The target is the HTH-type transcriptional activator HxlR from Paenibacillus.

Target sequence: MDSTMASCGDNTALARSVLKILEGKWTFHVLAQLSKKQPLRFNELRRQLGNMNTKGLTDTLRHLEKNEIIDREVFPTVPVSVQYSLTPKGLEMLVVLAAMKQWGQKWLS

Starting minibinder sequence: PPPKYIQRAEDTLEIVEKQLKDPNMNKDTAEMFYNQVKNAAEYVKKYAKKENKEIAEELEKKFKELEEKLKKKMQ

Modelled complex:
């Protein structure tokens, strides 16, 4: 079901849109790492995520940036550095992640 | 406009203060915000330029207060 689909269940459309933002193999892991420490550079994130391939991480960061969950900042260092941090929208998403973790701990562990 | 690291610290302060009004904040949420507040305080301390020293010190003081409140919820 596409998030653009209109239905009598408009509440489910918003929930589906949130799930679409959180889709992806690495999305939760990236958000979890930024919740622990930010800003982080690309290679810092990659190291913390283990042997994650570069394309997978790049795609995940672009997805989160497109949805305004993270911000990408370029610094005029030598060499030029790029860092990622949570936006205000991303900071509030941490409450959702914590609730999901709590639910999972109760029912799935 | 203030530098991004100051804006980011102010956003963190505002959001964490708002979330601390929830008496039912679970400890996973408290831990995530504790890490955010601690990181924001360390970043501001490390990178604050002289022209921003006064606001950086005010932010660090507020962050220390939030750290203590969040620690209580993390027990």
């Amino acid at each position: 079901m596409d998030s653009t689909m209109a239905s009598c269940g408009d509440n489910t459309a918003l929930a589906r849109s949130v799930l679409k933002i959180l889709e992806g193999k690495w999305t939760f892991h990236v958000l979890a790492q930024l919740s622990k420490k930010q800003p982080l550079r690309f290679n810092e994130l990659r190291r913390q995520l283990g042997n994650m391939n570069t394309k997978g991480l790049t795609d995940t960061l672009r997805h989160l940036e497109k949805n305004e969950i993270i911000d990408r900042e370029v610094f005029p260092t030598v060499p030029v550095s790029v860092q990622y941090s949570l936006t205000p929208k991303g900071l509030e998403m941490l409450v959702v992640l914590a609730a999901m973790k709590q639910w999972g701990q109760k029912w799935l562990s | 406009p203030p530098p991004k690291y100051i804006q980011r610290a102010e956003d963190t302060l505002e959001i964490v203060e708002k979330q601390l009004k929830d008496p039912n904040m679970n400890k996973d949420t408290a831990e995530m915000f504790y890490n955010q507040v601690k990181n924001a305080a360390e970043y501001v301390k490390k990178y604050a330029k002289k022209e921003n020293k006064e606001i950086a010190e005010e932010l660090e003081k507020k962050f220390k207060e939030l750290e203590e409140k969040l620690k209580k919820k993390m027990q």

All structures and effects on binding described here come from computation, not experiment.

The first mutant, D28I+M32I, is predicted to stabilize the complex relative to the starting design. In binder helix 2, I28 gives up the aspartate's salt bridge to target K101 but still lies against A98 and K101 and now reaches Q102. Binder I32 keeps the methionine's contacts with target L94 and A98 while losing L97. Compact nonpolar side chains may suit this largely hydrophobic patch, although neither change can be credited alone. Both enter the running best.

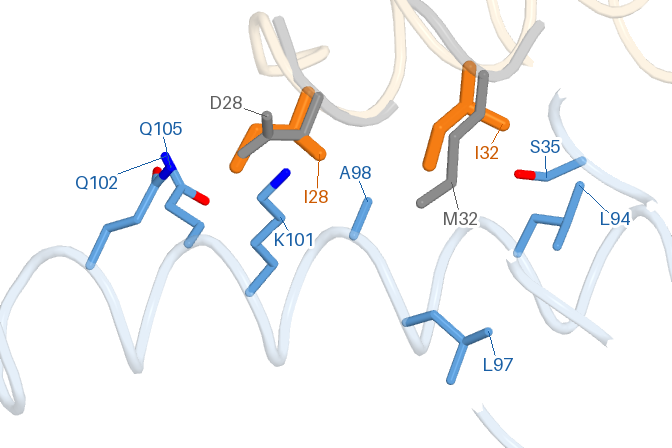
Binder changes D28I+M32I near target L94, A98, K101 and Q102, with old side chains in gray, new ones in orange and target residues in blue. Only one of the repeated predictions is pictured each time, with dashes for its possible hydrogen bonds; the text counts only contacts that most of the models share.

I28N leaves the predicted affinity about the same. The asparagine stays against target A98 and K101 and trades the Q102 contact for a hydrogen bond to Q105. This position apparently accepts a neutral polar residue as readily as a hydrophobic one. The running best keeps I28.

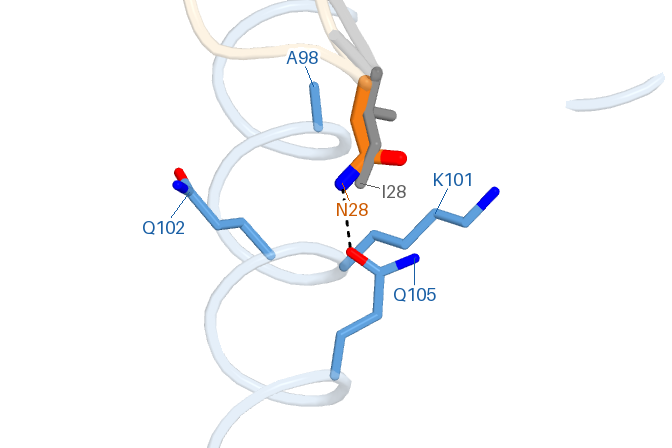
Binder change I28N beside target A98, K101, Q102 and Q105.

I15V is favored by the calculation. In binder helix 1, isoleucine touches target P88, L91 and E92, whereas valine touches only P88 and L91. The shorter side chain may fit the nonpolar surface without pressing a methyl group against the charged glutamate. V15 is carried forward.

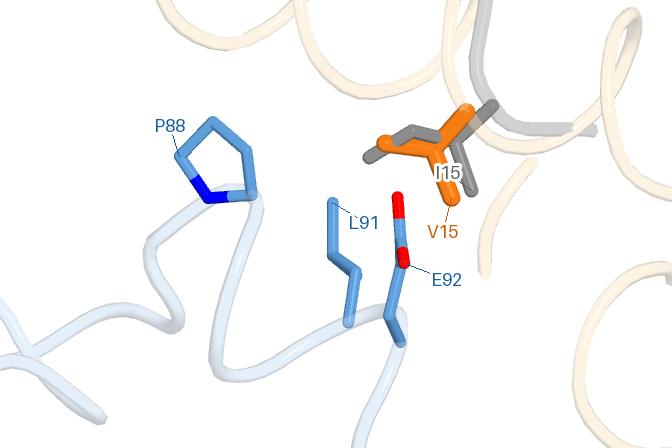
Binder change I15V beside target P88, L91 and E92.

R8E+F33M is expected to reduce affinity sharply. Binder R8, in helix 1, rests on target P39 and forms a salt bridge with E73. Glutamate hydrogen-bonds to target S85 but places a negative charge near D71 and E73. In helix 2, M33 only grazes target L91 and V95, where phenylalanine sat against V95. Charge repulsion and looser packing are both plausible causes, and the pair is discarded.

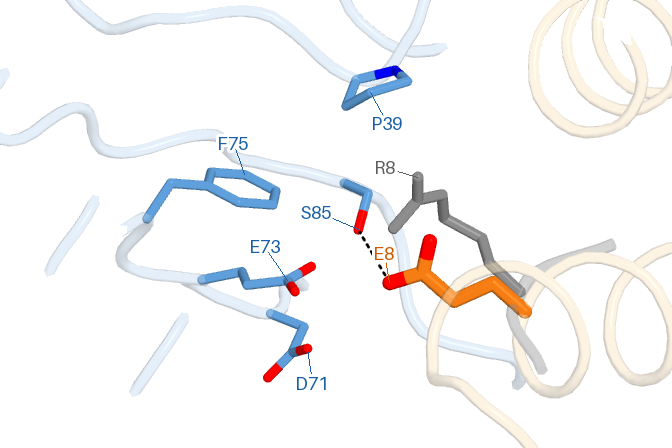
Binder change R8E near target P39, D71, E73 and S85.

P2L has essentially no computed effect. Neither proline nor leucine makes a lasting target contact from the binder's N-terminal loop, and the running best is unchanged.

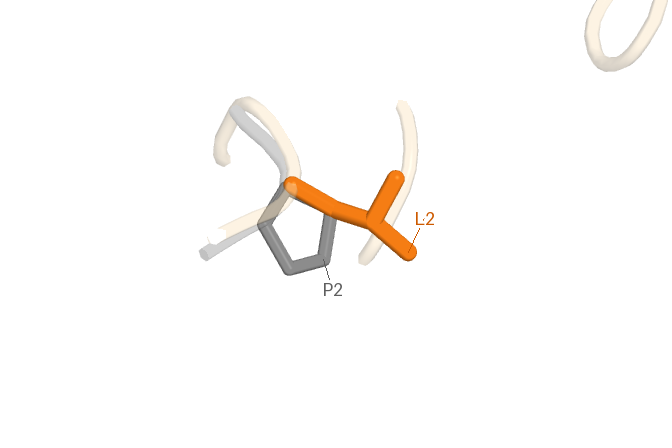
Binder change P2L, with no target residue close enough to be drawn.

The calculation strongly disfavors N39L. In binder helix 2, asparagine lies against target K37 and hydrogen-bonds to the backbone of Q38. Leucine keeps the K37 contact but has no polar group to offer that backbone. Binder Q36 also loses its hydrogen bond to the backbone of target L34, and contacts shift along the start of helix 1. The amide therefore seems to help position the binder on this target loop, and N39 stays.

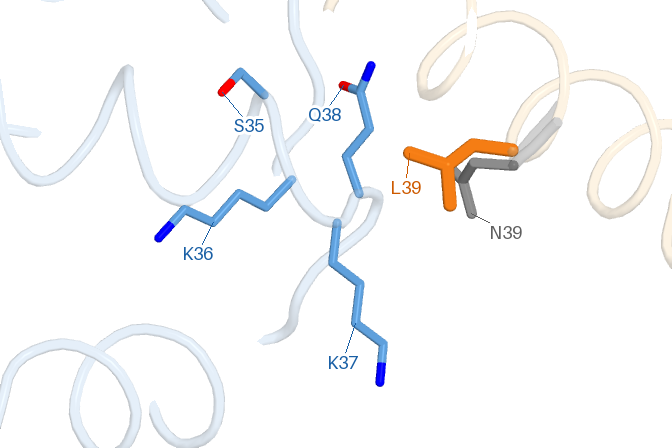
Binder change N39L beside target K36, K37 and Q38.

K4H is predicted to destabilize the complex. Lysine, early in binder helix 1, forms a salt bridge with target D71 and lies along E73. Histidine, shorter and mostly uncharged, merely brushes E73. Binder P2 and P3 gain contact with target F75, while binder R8 leaves target P39. The acidic strand surface probably prefers a long, positive side chain, and K4 is retained.

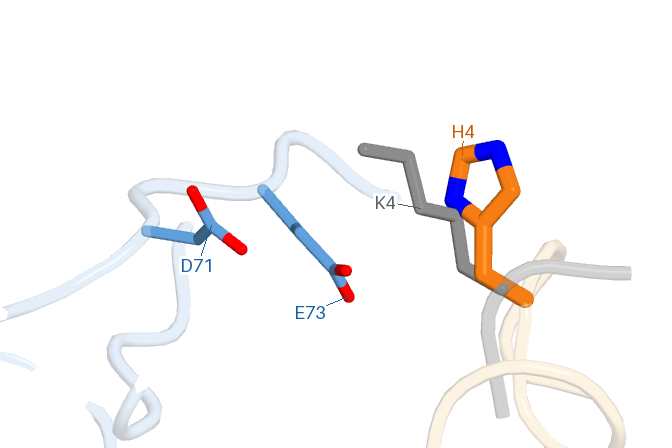
Binder change K4H beside target D71 and E73.

V15K+I32L is computed to be highly unfavorable. Binder K15 gains a salt bridge with target E92 and still touches L91, but loses valine's contact with P88. Binder L32 meets target L94 and A98, whereas I32 in the running best holds only L94. Placing a charge on the nonpolar P88 and L91 surface may cost more than the salt bridge returns, though the two changes are not separated. Neither is kept.

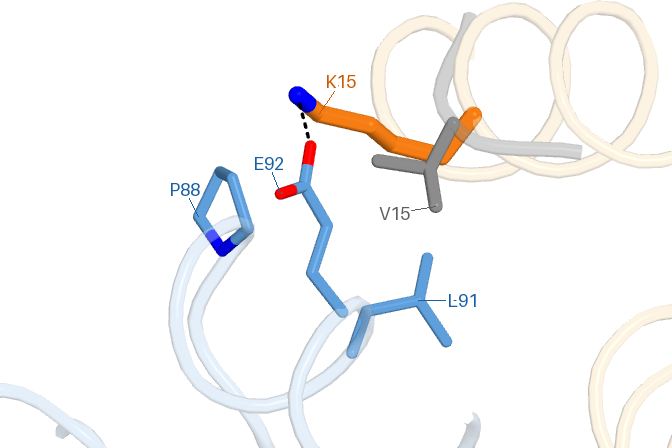
Binder change V15K beside target P88, L91 and E92.

A large drop in affinity is predicted for Y43K. Tyrosine in binder helix 2 lies against target P39. Lysine keeps that contact, reaches F75 and forms a salt bridge with E73. Meanwhile, binder R8 loses target P39 and E73 and turns to D71 and S85, and binder N39 loses its hydrogen bond to the target backbone. The lysine appears to displace an existing network, and it may cover proline less well than an aromatic ring does. Y43 remains.

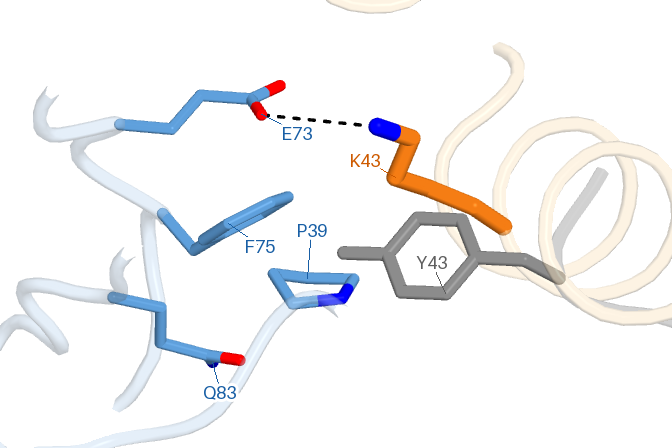
Binder change Y43K near target P39, E73 and F75.

I32Y+Q36Y is disfavored by the calculation. Binder Y32 extends from target L94 to L97 and A98. Binder Y36 keeps the glutamine's contacts with target S35 and L91 and a hydrogen bond to Q38, and it reaches L86, but the hydrogen bonds to the L34 and S35 backbone disappear. Binder Q19 also leaves target V95. The rings, one helical turn apart, may be too bulky together, and the mutant is set aside.

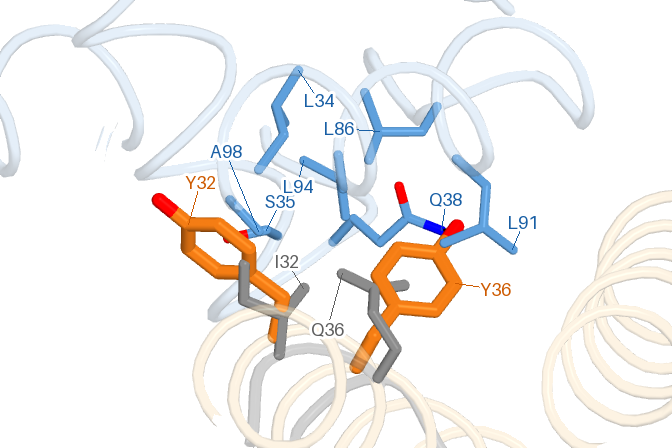
Binder changes I32Y+Q36Y near target L34, S35, Q38, L86, L91, L94 and A98.

Q36V is expected to enhance affinity. Valine gives up all of the glutamine's hydrogen bonds, to target L34, S35 and Q38, yet stays against S35 and L91. Binder T12 now touches target L91 as well. A small nonpolar residue may let the helices settle closer and avoid the cost of stripping water from an amide. The lost hydrogen bonds are thus unlikely to explain the I32Y+Q36Y result by themselves. V36 joins the running best.

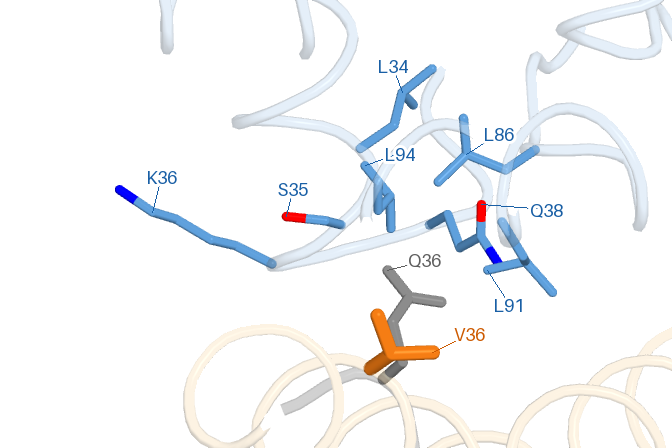
Binder change Q36V near target L34, S35, Q38 and L91.

L13I is computed to be neutral. Neither side chain engages the target from this position in binder helix 1. Elsewhere, binder K18 gains a salt bridge with target E92 and binder T12 loses target L91. The change is not adopted.

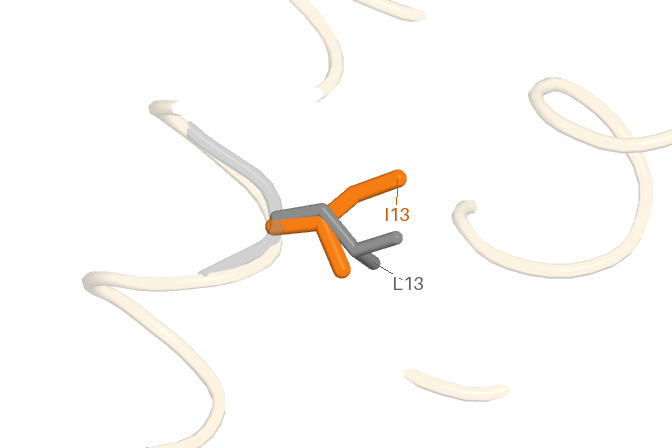
Binder change L13I, with no target residue near enough to be shown.

Y47N+E67K makes little difference to the calculation. These positions, in binder helices 2 and 3, have no persistent target contact before or after. Binder T12 and V36 both lose contact with target L91 without an evident penalty, which the contacts do not explain. The running best stands.

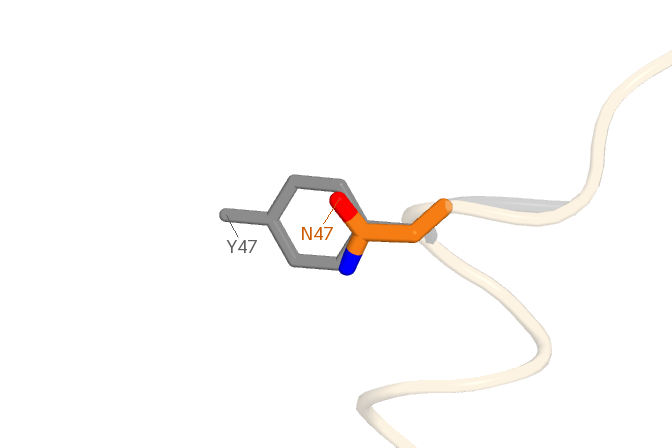
Binder change Y47N, with no target residue within drawing range.

T12I+N26L is computed to be unfavorable. Binder I12 touches target L91, as threonine does. In the loop between binder helices 1 and 2, L26 contacts target A99 and Q102 but cannot reproduce the asparagine's hydrogen bond to Q102. Binder K4 and R8 also lose their packing against target E73 and P39, respectively. The missing hydrogen bond is a plausible cause, but a contribution from T12I cannot be excluded, and both changes are dropped.

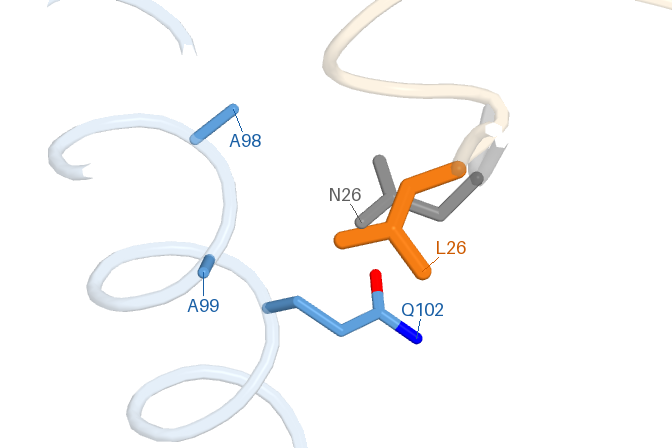
Binder change N26L beside target A98, A99 and Q102.

Predicted affinity is essentially unchanged by N35D. From binder helix 2, both side chains only skim target S35 and K36, and the aspartate forms no salt bridge with the lysine. A new backbone hydrogen bond between binder V36 and target S35 brings no clear benefit, so the binder keeps N35.

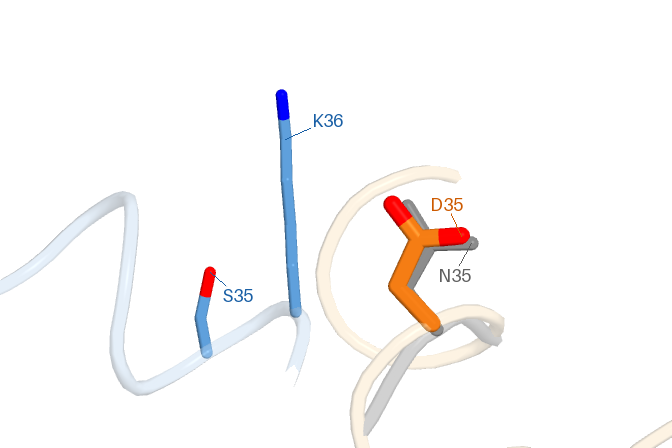
Binder change N35D beside target S35 and K36.

V15A is predicted to destabilize the complex. Alanine still touches target L91 but no longer reaches P88, and binder T12 and F33 both lose contact with target L91. A salt bridge between binder K18 and target E92 does not compensate. With isoleucine also less favored, valine appears to be the closest size match among the residues tried here, and it is retained.

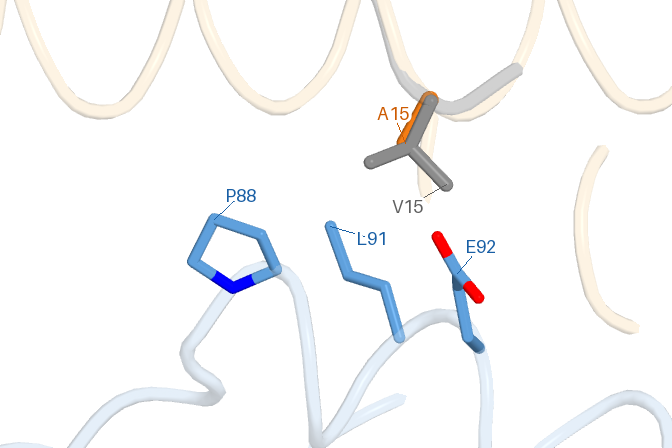
Binder change V15A beside target P88, L91 and E92.

The best design overall is I15V+D28I+M32I+Q36V. It is strongly favored over the starting design by the calculation, and its interface is modelled with confidence.

Final sequence: PPPKYIQRAEDTLEVVEKQLKDPNMNKITAEIFYNVVKNAAEYVKKYAKKENKEIAEELEKKFKELEEKLKKKMQ

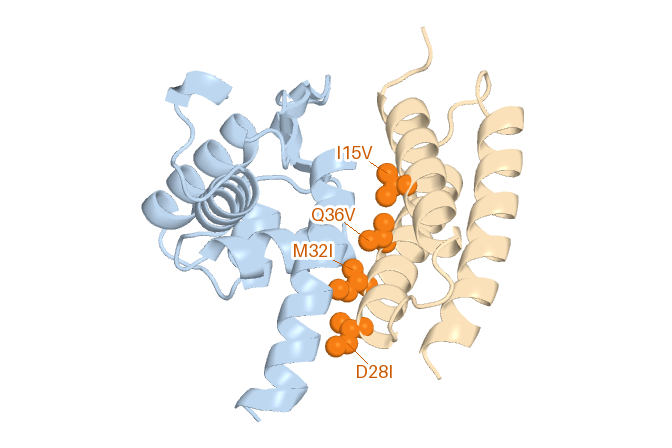
The final complex, with the target in pale blue, the binder in pale orange and side chains that differ from the start as orange spheres.

The predictions favor compact nonpolar side chains against the target helix bearing P88, L91, L94, V95 and A98. Valine is preferred at binder positions 15 and 36, with I32 and F33 alongside, while position 28 accepts isoleucine or asparagine. Around this patch, the favored design keeps binder K4 and R8 facing the acidic target D71 and E73, binder N39 hydrogen-bonded to the target Q38 backbone, and binder Y43 against target P39. Binder N26 also hydrogen-bonds to target Q102, although its role is not isolated.

The calculations argue against alanine at binder position 15, histidine at 4, leucine at 39 and lysine at 43. Paired changes also caution against an acid at 8, lysine at 15, leucine at 26 and tyrosines at both 32 and 36. The changes tried at 2, 13, 35, 47 and 67 offer no predicted gain. On this target, close fit and a few well-placed polar contacts appear to matter more than added salt bridges or broader contact.